User: Which surface of this grass dirigent protein does the four-helix minibinder cover?

Target: MEGVRFGDTGVMDDMLTEGPTRASRHVGRAQGTYVTASLPRRDHEEGGGGPAMLLSMNLVLTDYGGSTMAVMGRNDVTEPVRELAVVGGTGRFRMATGYVLWKTNSWKGKSAVFELDP

Starting binder: SFNEDEPKDRIQDENEKQKKRYKRLIRKLLKEIEKRFGKDEKDVIEIKKLAEEVIENADSMILQATVAMLQAMKDASAKRILAYLKKLKKNNN

Predicted starting complex, target first:
Amino acid sequence: MEGVRFGDTGVMDDMLTEGPTRASRHVGRAQGTYVTASLPRRDHEEGGGGPAMLLSMNLVLTDYGGSTMAVMGRNDVTEPVRELAVVGGTGRFRMATGYVLWKTNSWKGKSAVFELDP
Amino acid sequence: SFNEDEPKDRIQDENEKQKKRYKRLIRKLLKEIEKRFGKDEKDVIEIKKLAEEVIENADSMILQATVAMLQAMKDASAKRILAYLKKLKKNNN
């Protein structure tokens, strides 16, 4: 039987912008995977309402040379803002922690705001 | 010898194949919704309109999520399916 199964995996290499439009400043790329990782929910269950994915990706940021930020988290595409954890990184982001707020614009554009812990 | 210098083209081809597969599955699930509720019901007409907007515009991630949700909602009311698609559009448009 064909369909999307628990564990189905996609791959992304998407441009990141600072704002919501294609004219917004290009800040880097998000490179990684997304995996269908939630079971269906019934009407009486609260929370996201839709299926969720595990995102695992590197943010490669233009202003930081070869340094990358490693992020991971739950992505529910029905939520207005999706928070991902900064779990580490390379170079300037070695041992980094913090969060990324990320969203889709115009059905496929990606924008992100991040804040690192001191 | 292996050709290790073409991973970019192979990744893009796999994403396009996945997008085509998800679009086909969404259309199949829409036909099942029509059979369940009647193609002329107000909510079904709007479900089809929103789902076609997703098919025409969404990336593979949103397409995959849409297939998964419509499959999970095979016992749901048309009103609940419509509410999902409205929320999806609101937060990805």

Expert: It covers a strand face bearing the target's Y34, T36 and M53, bordered by loops carrying V4, P51, V77 and W107. All structures and binding effects here come from prediction, not laboratory measurement. Each variant mutates the reference, the best binder so far.

User: What do A65->S and A76->R do?

Expert: They are predicted to be helpful, and this variant becomes the reference. In helix 3, serine, like alanine, only grazes the target's P51, M53 and V77. Loop position 76, previously without a steady partner, now reaches target R42. That added packing may help despite the like charges.

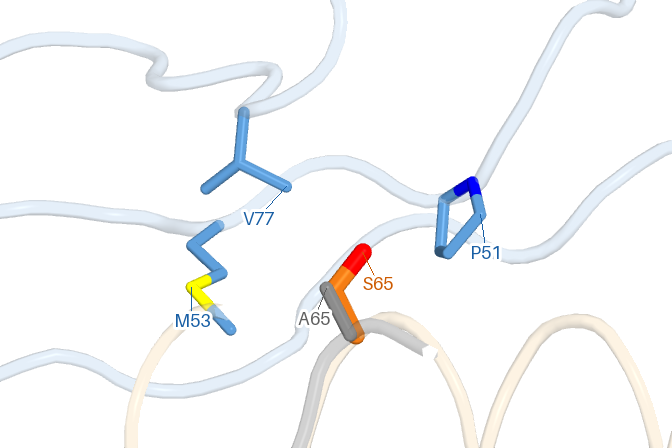
A65->S beside target P51, M53 and V77, with the old side chain gray, the new orange and target residues blue. The close-ups each come from a single predicted structure, whose polar contacts are dashed; the description keeps to bonds found in a majority of the models.

User: And M73->F with L88->K?

Expert: The modelled interaction gets much weaker, with no reliable placement of the binder. M73 in helix 3 only brushes target P40, but L88 in helix 4 rests against the target's V77, T78 and W107. A charge may be costly in that largely nonpolar patch.

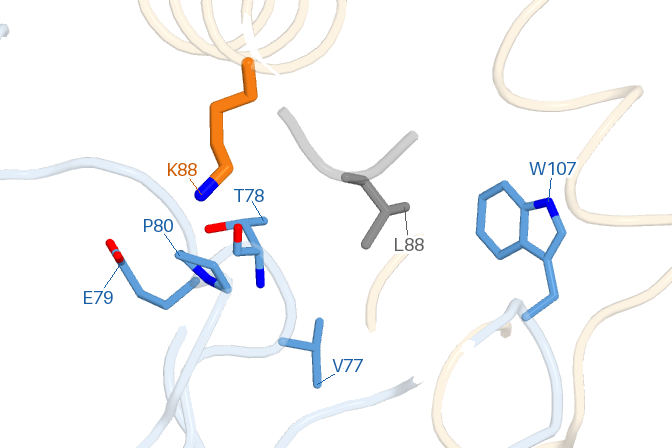
L88->K, overlaid on the earlier pose, near target V77, T78 and W107.

User: How about A68->V and N92->I?

Expert: The variant is less likely to bind, by the model. Valine extends helix 3's contact from target P51 to V4 and T36. In helix 4, isoleucine still touches target W107 but loses asparagine's hydrogen bonds to target T104 and the V77 backbone, the likelier cost.

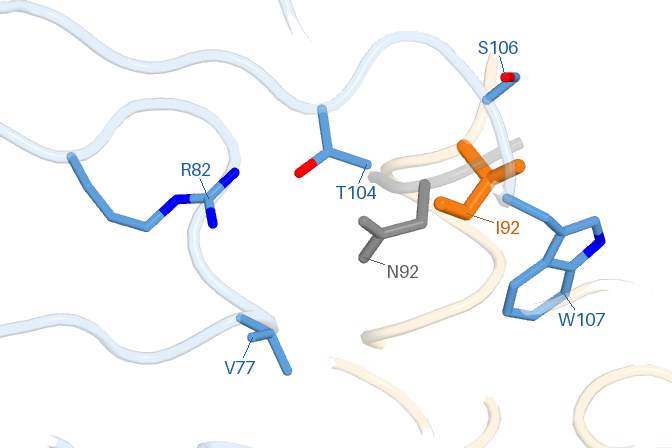
N92->I among target V77, T104, S106 and W107.

User: What about Q18->M, V67->F, A68->L and N93->D?

Expert: Together they are predicted to be harmful. F67 keeps valine's contact with target V4, and L68 adds the target's T36 and L39. However, Q18 in helix 1 loses its hydrogen bond to the target's T9 backbone, and terminal N93 its bond to target W107. Extra bulk apparently fails to compensate.

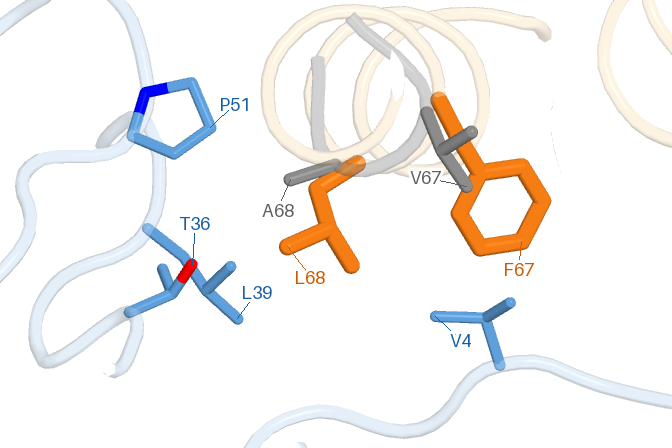
A68->L and V67->F near target V4, T36, L39 and P51.

User: What follows from R80->Y and K87->H in helix 4?

Expert: The modelled interaction weakens. Tyrosine gives up arginine's hydrogen bond to the target's R41 backbone. Histidine gains one to the target's T78 backbone but loses lysine's salt bridge with target E79. Long, positive side chains may suit these loops better.

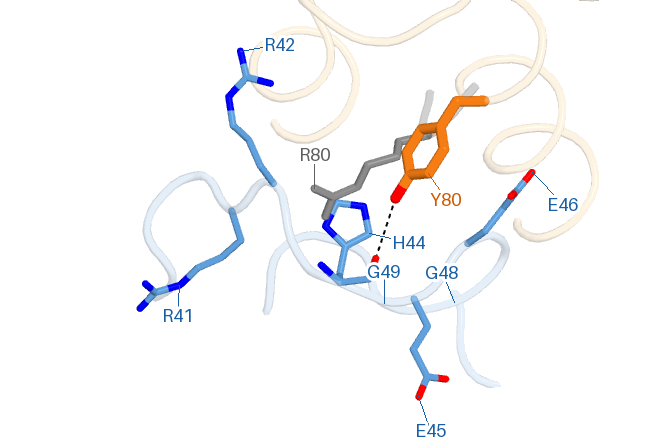
R80->Y near target R41, H44 and E45.

User: Consider K28->L, Q64->N, V67->T and A68->Y.

Expert: Binding becomes far less likely, by the model, which settles on no dependable pose. K28 in helix 1 hardly meets the target, so helix 3 is more suspect. Asparagine may be too short for Q64's hydrogen bonds to target T36, threonine adds polarity beside target V4, and tyrosine could crowd target P51.

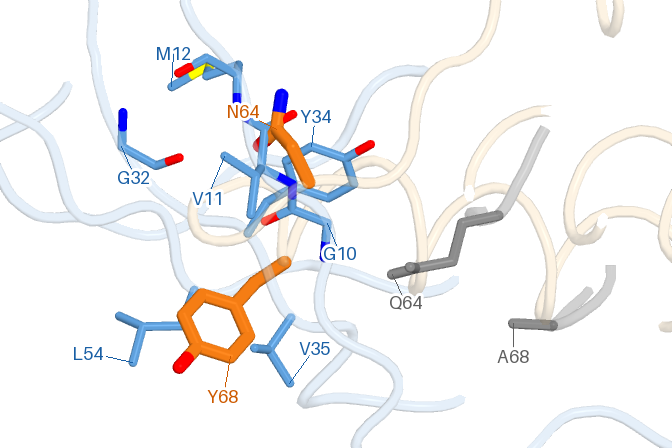
Q64->N and A68->Y, overlaid on the earlier pose, with target G10, M12 and Y34.

User: What of L25->Q, Y84->T, L88->V and N91->V?

Expert: This set is predicted to be harmful. Position 25 in helix 1 loses target E2. In helix 4, T84 loses target P51, V88 keeps only target W107, and V91 cannot make asparagine's hydrogen bond to the target's T78 backbone. The cost could lie in any of these.

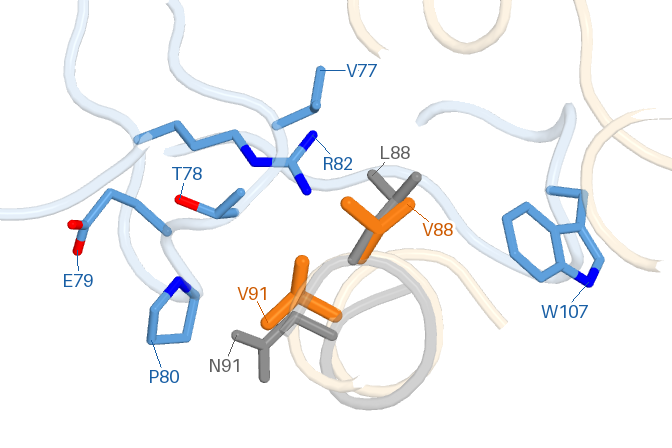
N91->V and L88->V near target T78, E79, P80 and W107.

User: And Y22->H with S65->V?

Expert: The modelled interaction becomes much weaker. Either ring at position 22 in helix 1 only skims target D8. Valine presses on the target's P51, M53 and V77, while binder S60 and Q64 lose hydrogen bonds to target Y34 and the T36 backbone. The branched side chain may nudge helix 3 out of place.

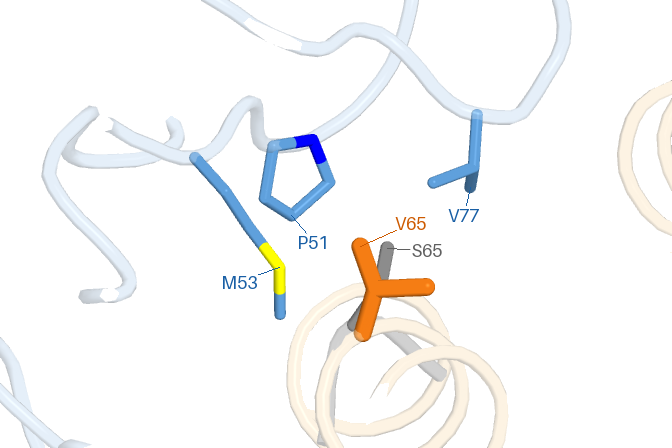
S65->V against target P51, M53 and V77.

User: How do N57->K, M69->W, Q71->E and L88->T fare?

Expert: The variant is more likely to bind, by the model, and becomes the reference. K57 in helix 2 stays on target W107. In helix 3, W69 trades target P40 for G50 while keeping P51, and E71 reaches target R5, an opposite charge. These gains may explain it, since T88 only grazes leucine's former partners.

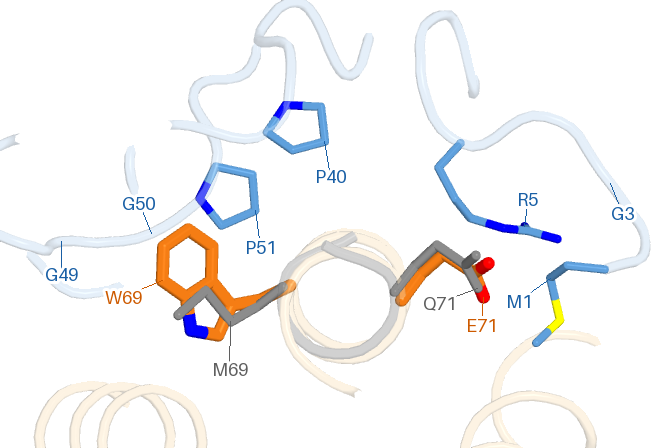
M69->W and Q71->E near target R5, G50 and P51.

User: What about K19->Q, D59->W, M61->F and K87->A?

Expert: They are predicted to be very harmful, and the binder shifts. Q19 in helix 1 removes a like charge near target K108, and A87 still touches target T78. In the loop before helix 3, W59 gains packing but forfeits aspartate's salt bridge with target K110. F61 loses methionine's contacts with target M12 and W102, perhaps because a rigid ring fits poorly.

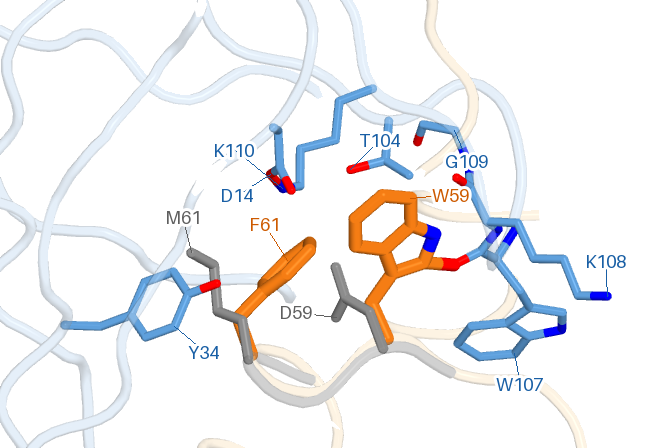
M61->F and D59->W near target Y34, W107 and K110.

User: And E71->F with R76->V?

Expert: The modelled interaction gets weaker. F71 lies against the target's V4 and R5 but has no complementary charge. V76 touches target R42, losing the salt bridge to D43 and hydrogen bond to the R41 backbone that arginine makes in this reference. Nonpolar packing seems a poor substitute.

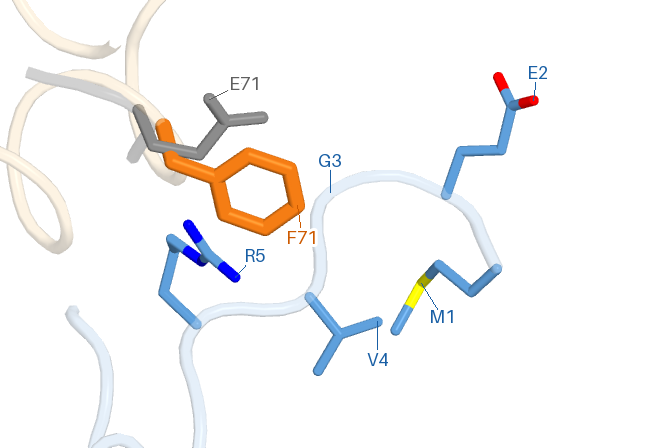
E71->F beside target V4 and R5.

User: What happens with Q64->R and R76->A?

Expert: Binding is less likely, by the model, and the pose moves. Arginine at 64 retains hydrogen bonds to target D8 and T36 but loses glutamine's bonds to the G10 and Y34 backbones. Alanine at 76 loses hold of the target loop. Either loss could be responsible.

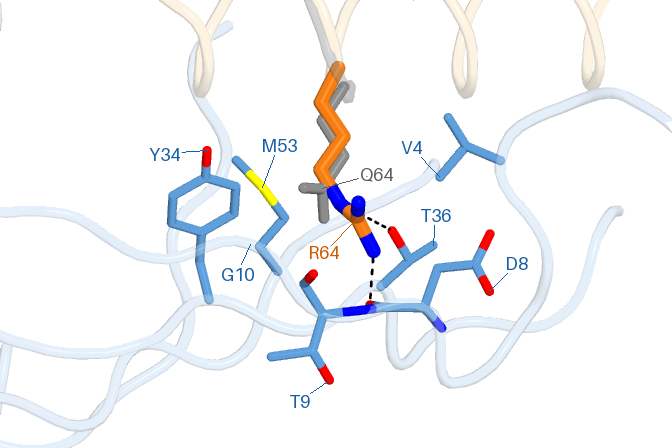
Q64->R among target D8, G10, Y34 and T36.

User: How about I62->V and N92->Y?

Expert: The pair is predicted to be strongly harmful, and the binder is repositioned. In helix 3, the shorter V62 loses target V77 and hardly reaches W107. Y92 touches target W107 but drops all of asparagine's hydrogen bonds, including those to target V77, R82 and T104. As with isoleucine, losing that small amide appears costly.

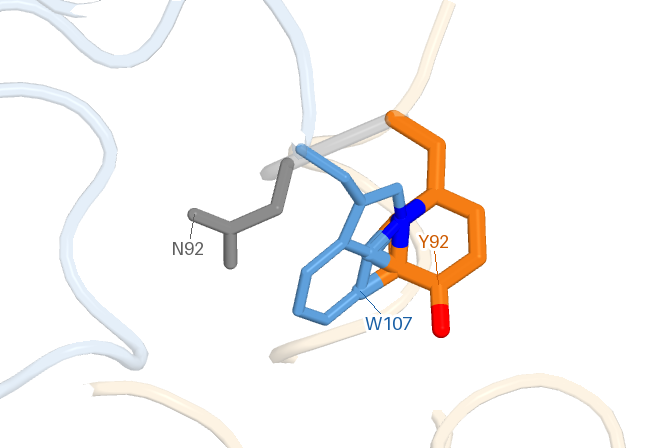
N92->Y by target W107, with the old binder overlaid on the new pose.

User: And E53->A with M61->F?

Expert: The modelled interaction is far weaker, leaving no trustworthy pose. Binder E53 in helix 2 normally leans on target W107, while M61 nestles among the target's M12, Y34, M53, V77 and W102. Both variants with F61 fare badly, which suggests a misfit without isolating it.

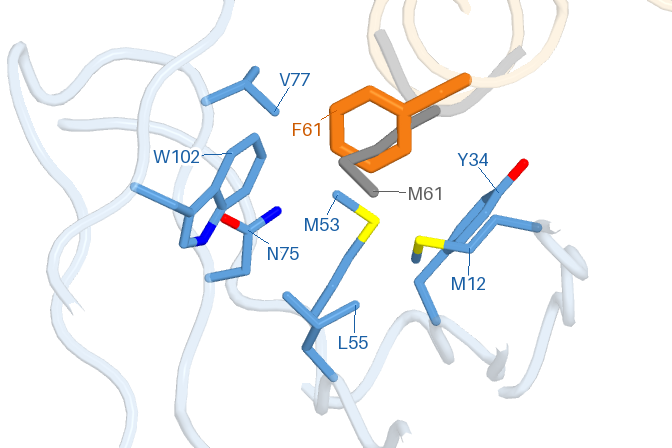
M61->F, overlaid on the earlier pose, among target M12, Y34, M53 and W102.

User: What do M61->L and Y84->K do?

Expert: They are predicted to be harmful, with a shifted pose. Of methionine's partners, leucine keeps only target Y34, so hydrophobicity alone seems insufficient without the length and flexibility. K84 keeps target T78 but loses the ring's packing on G50 and P51.

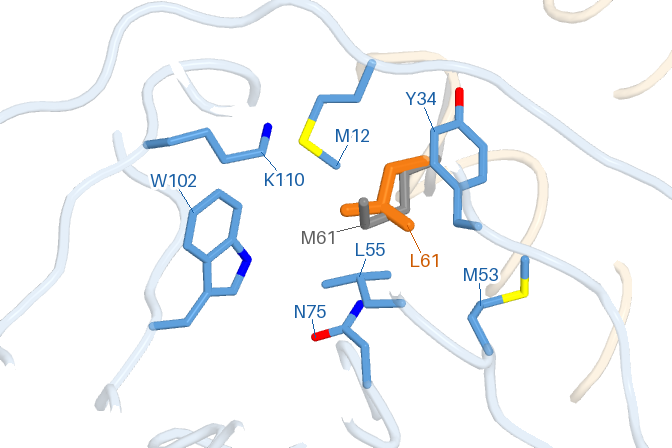
M61->L near target M12, Y34, M53 and W102.

User: And E14->Q with W69->Y?

Expert: The modelled interaction gets stronger, making this the reference. Binder position 14 in helix 1 has no steady target partner either way, and tyrosine covers the target's G50 and P51 as tryptophan does. Binder E71 gains target V4 and binder R80 gains target D43, but the mutated residues' own contacts leave the improvement unexplained.

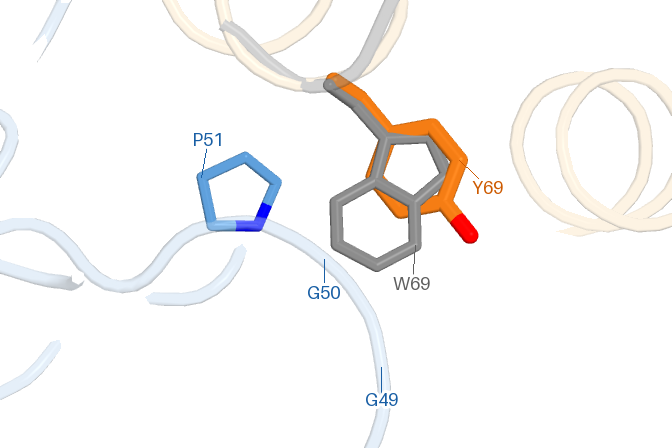
W69->Y beside target G49, G50 and P51.

User: Which design comes out best overall?

Expert: That one, which the model finds far more likely to bind than the start, with a confident interface. It carries E14->Q, N57->K, A65->S, M69->Y, Q71->E, A76->R and L88->T.

Final binder: SFNEDEPKDRIQDQNEKQKKRYKRLIRKLLKEIEKRFGKDEKDVIEIKKLAEEVIEKADSMILQSTVAYLEAMKDRSAKRILAYLKKTKKNNN

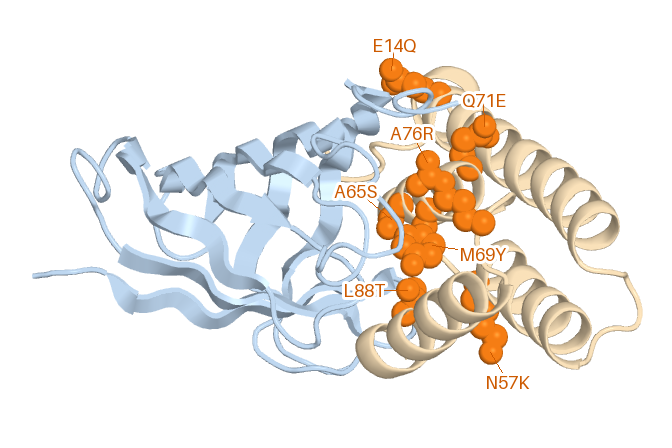
The final complex, target pale blue and binder pale orange, with side chains that differ from the start as orange spheres.

User: So what does this target want from a binder?

Expert: Every variant combines mutations, so preferences at single positions are inferences. At the center, the predictions favor a flexible methionine at binder position 61 against target Y34, M53 and W102, and isoleucine at 62 against target V77 and W107. They favor amides for hydrogen bonding: Q64 to target T36 and nearby backbone, and N91 and N92 to the target's V77 and T78 backbone, with N92 also reaching R82 and T104.

Around the edge, they favor aromatic rings at binder positions 69 and 84 near target G50, and complementary charges: binder D59 by target K110, E71 by target R5, R76 by target D43, and K87 by target E79. They argue against enlarging the small residues at 65 and 68, putting a ring or branch at 61 or lysine at 88, and trading hydrogen bonds or salt bridges for nonpolar bulk.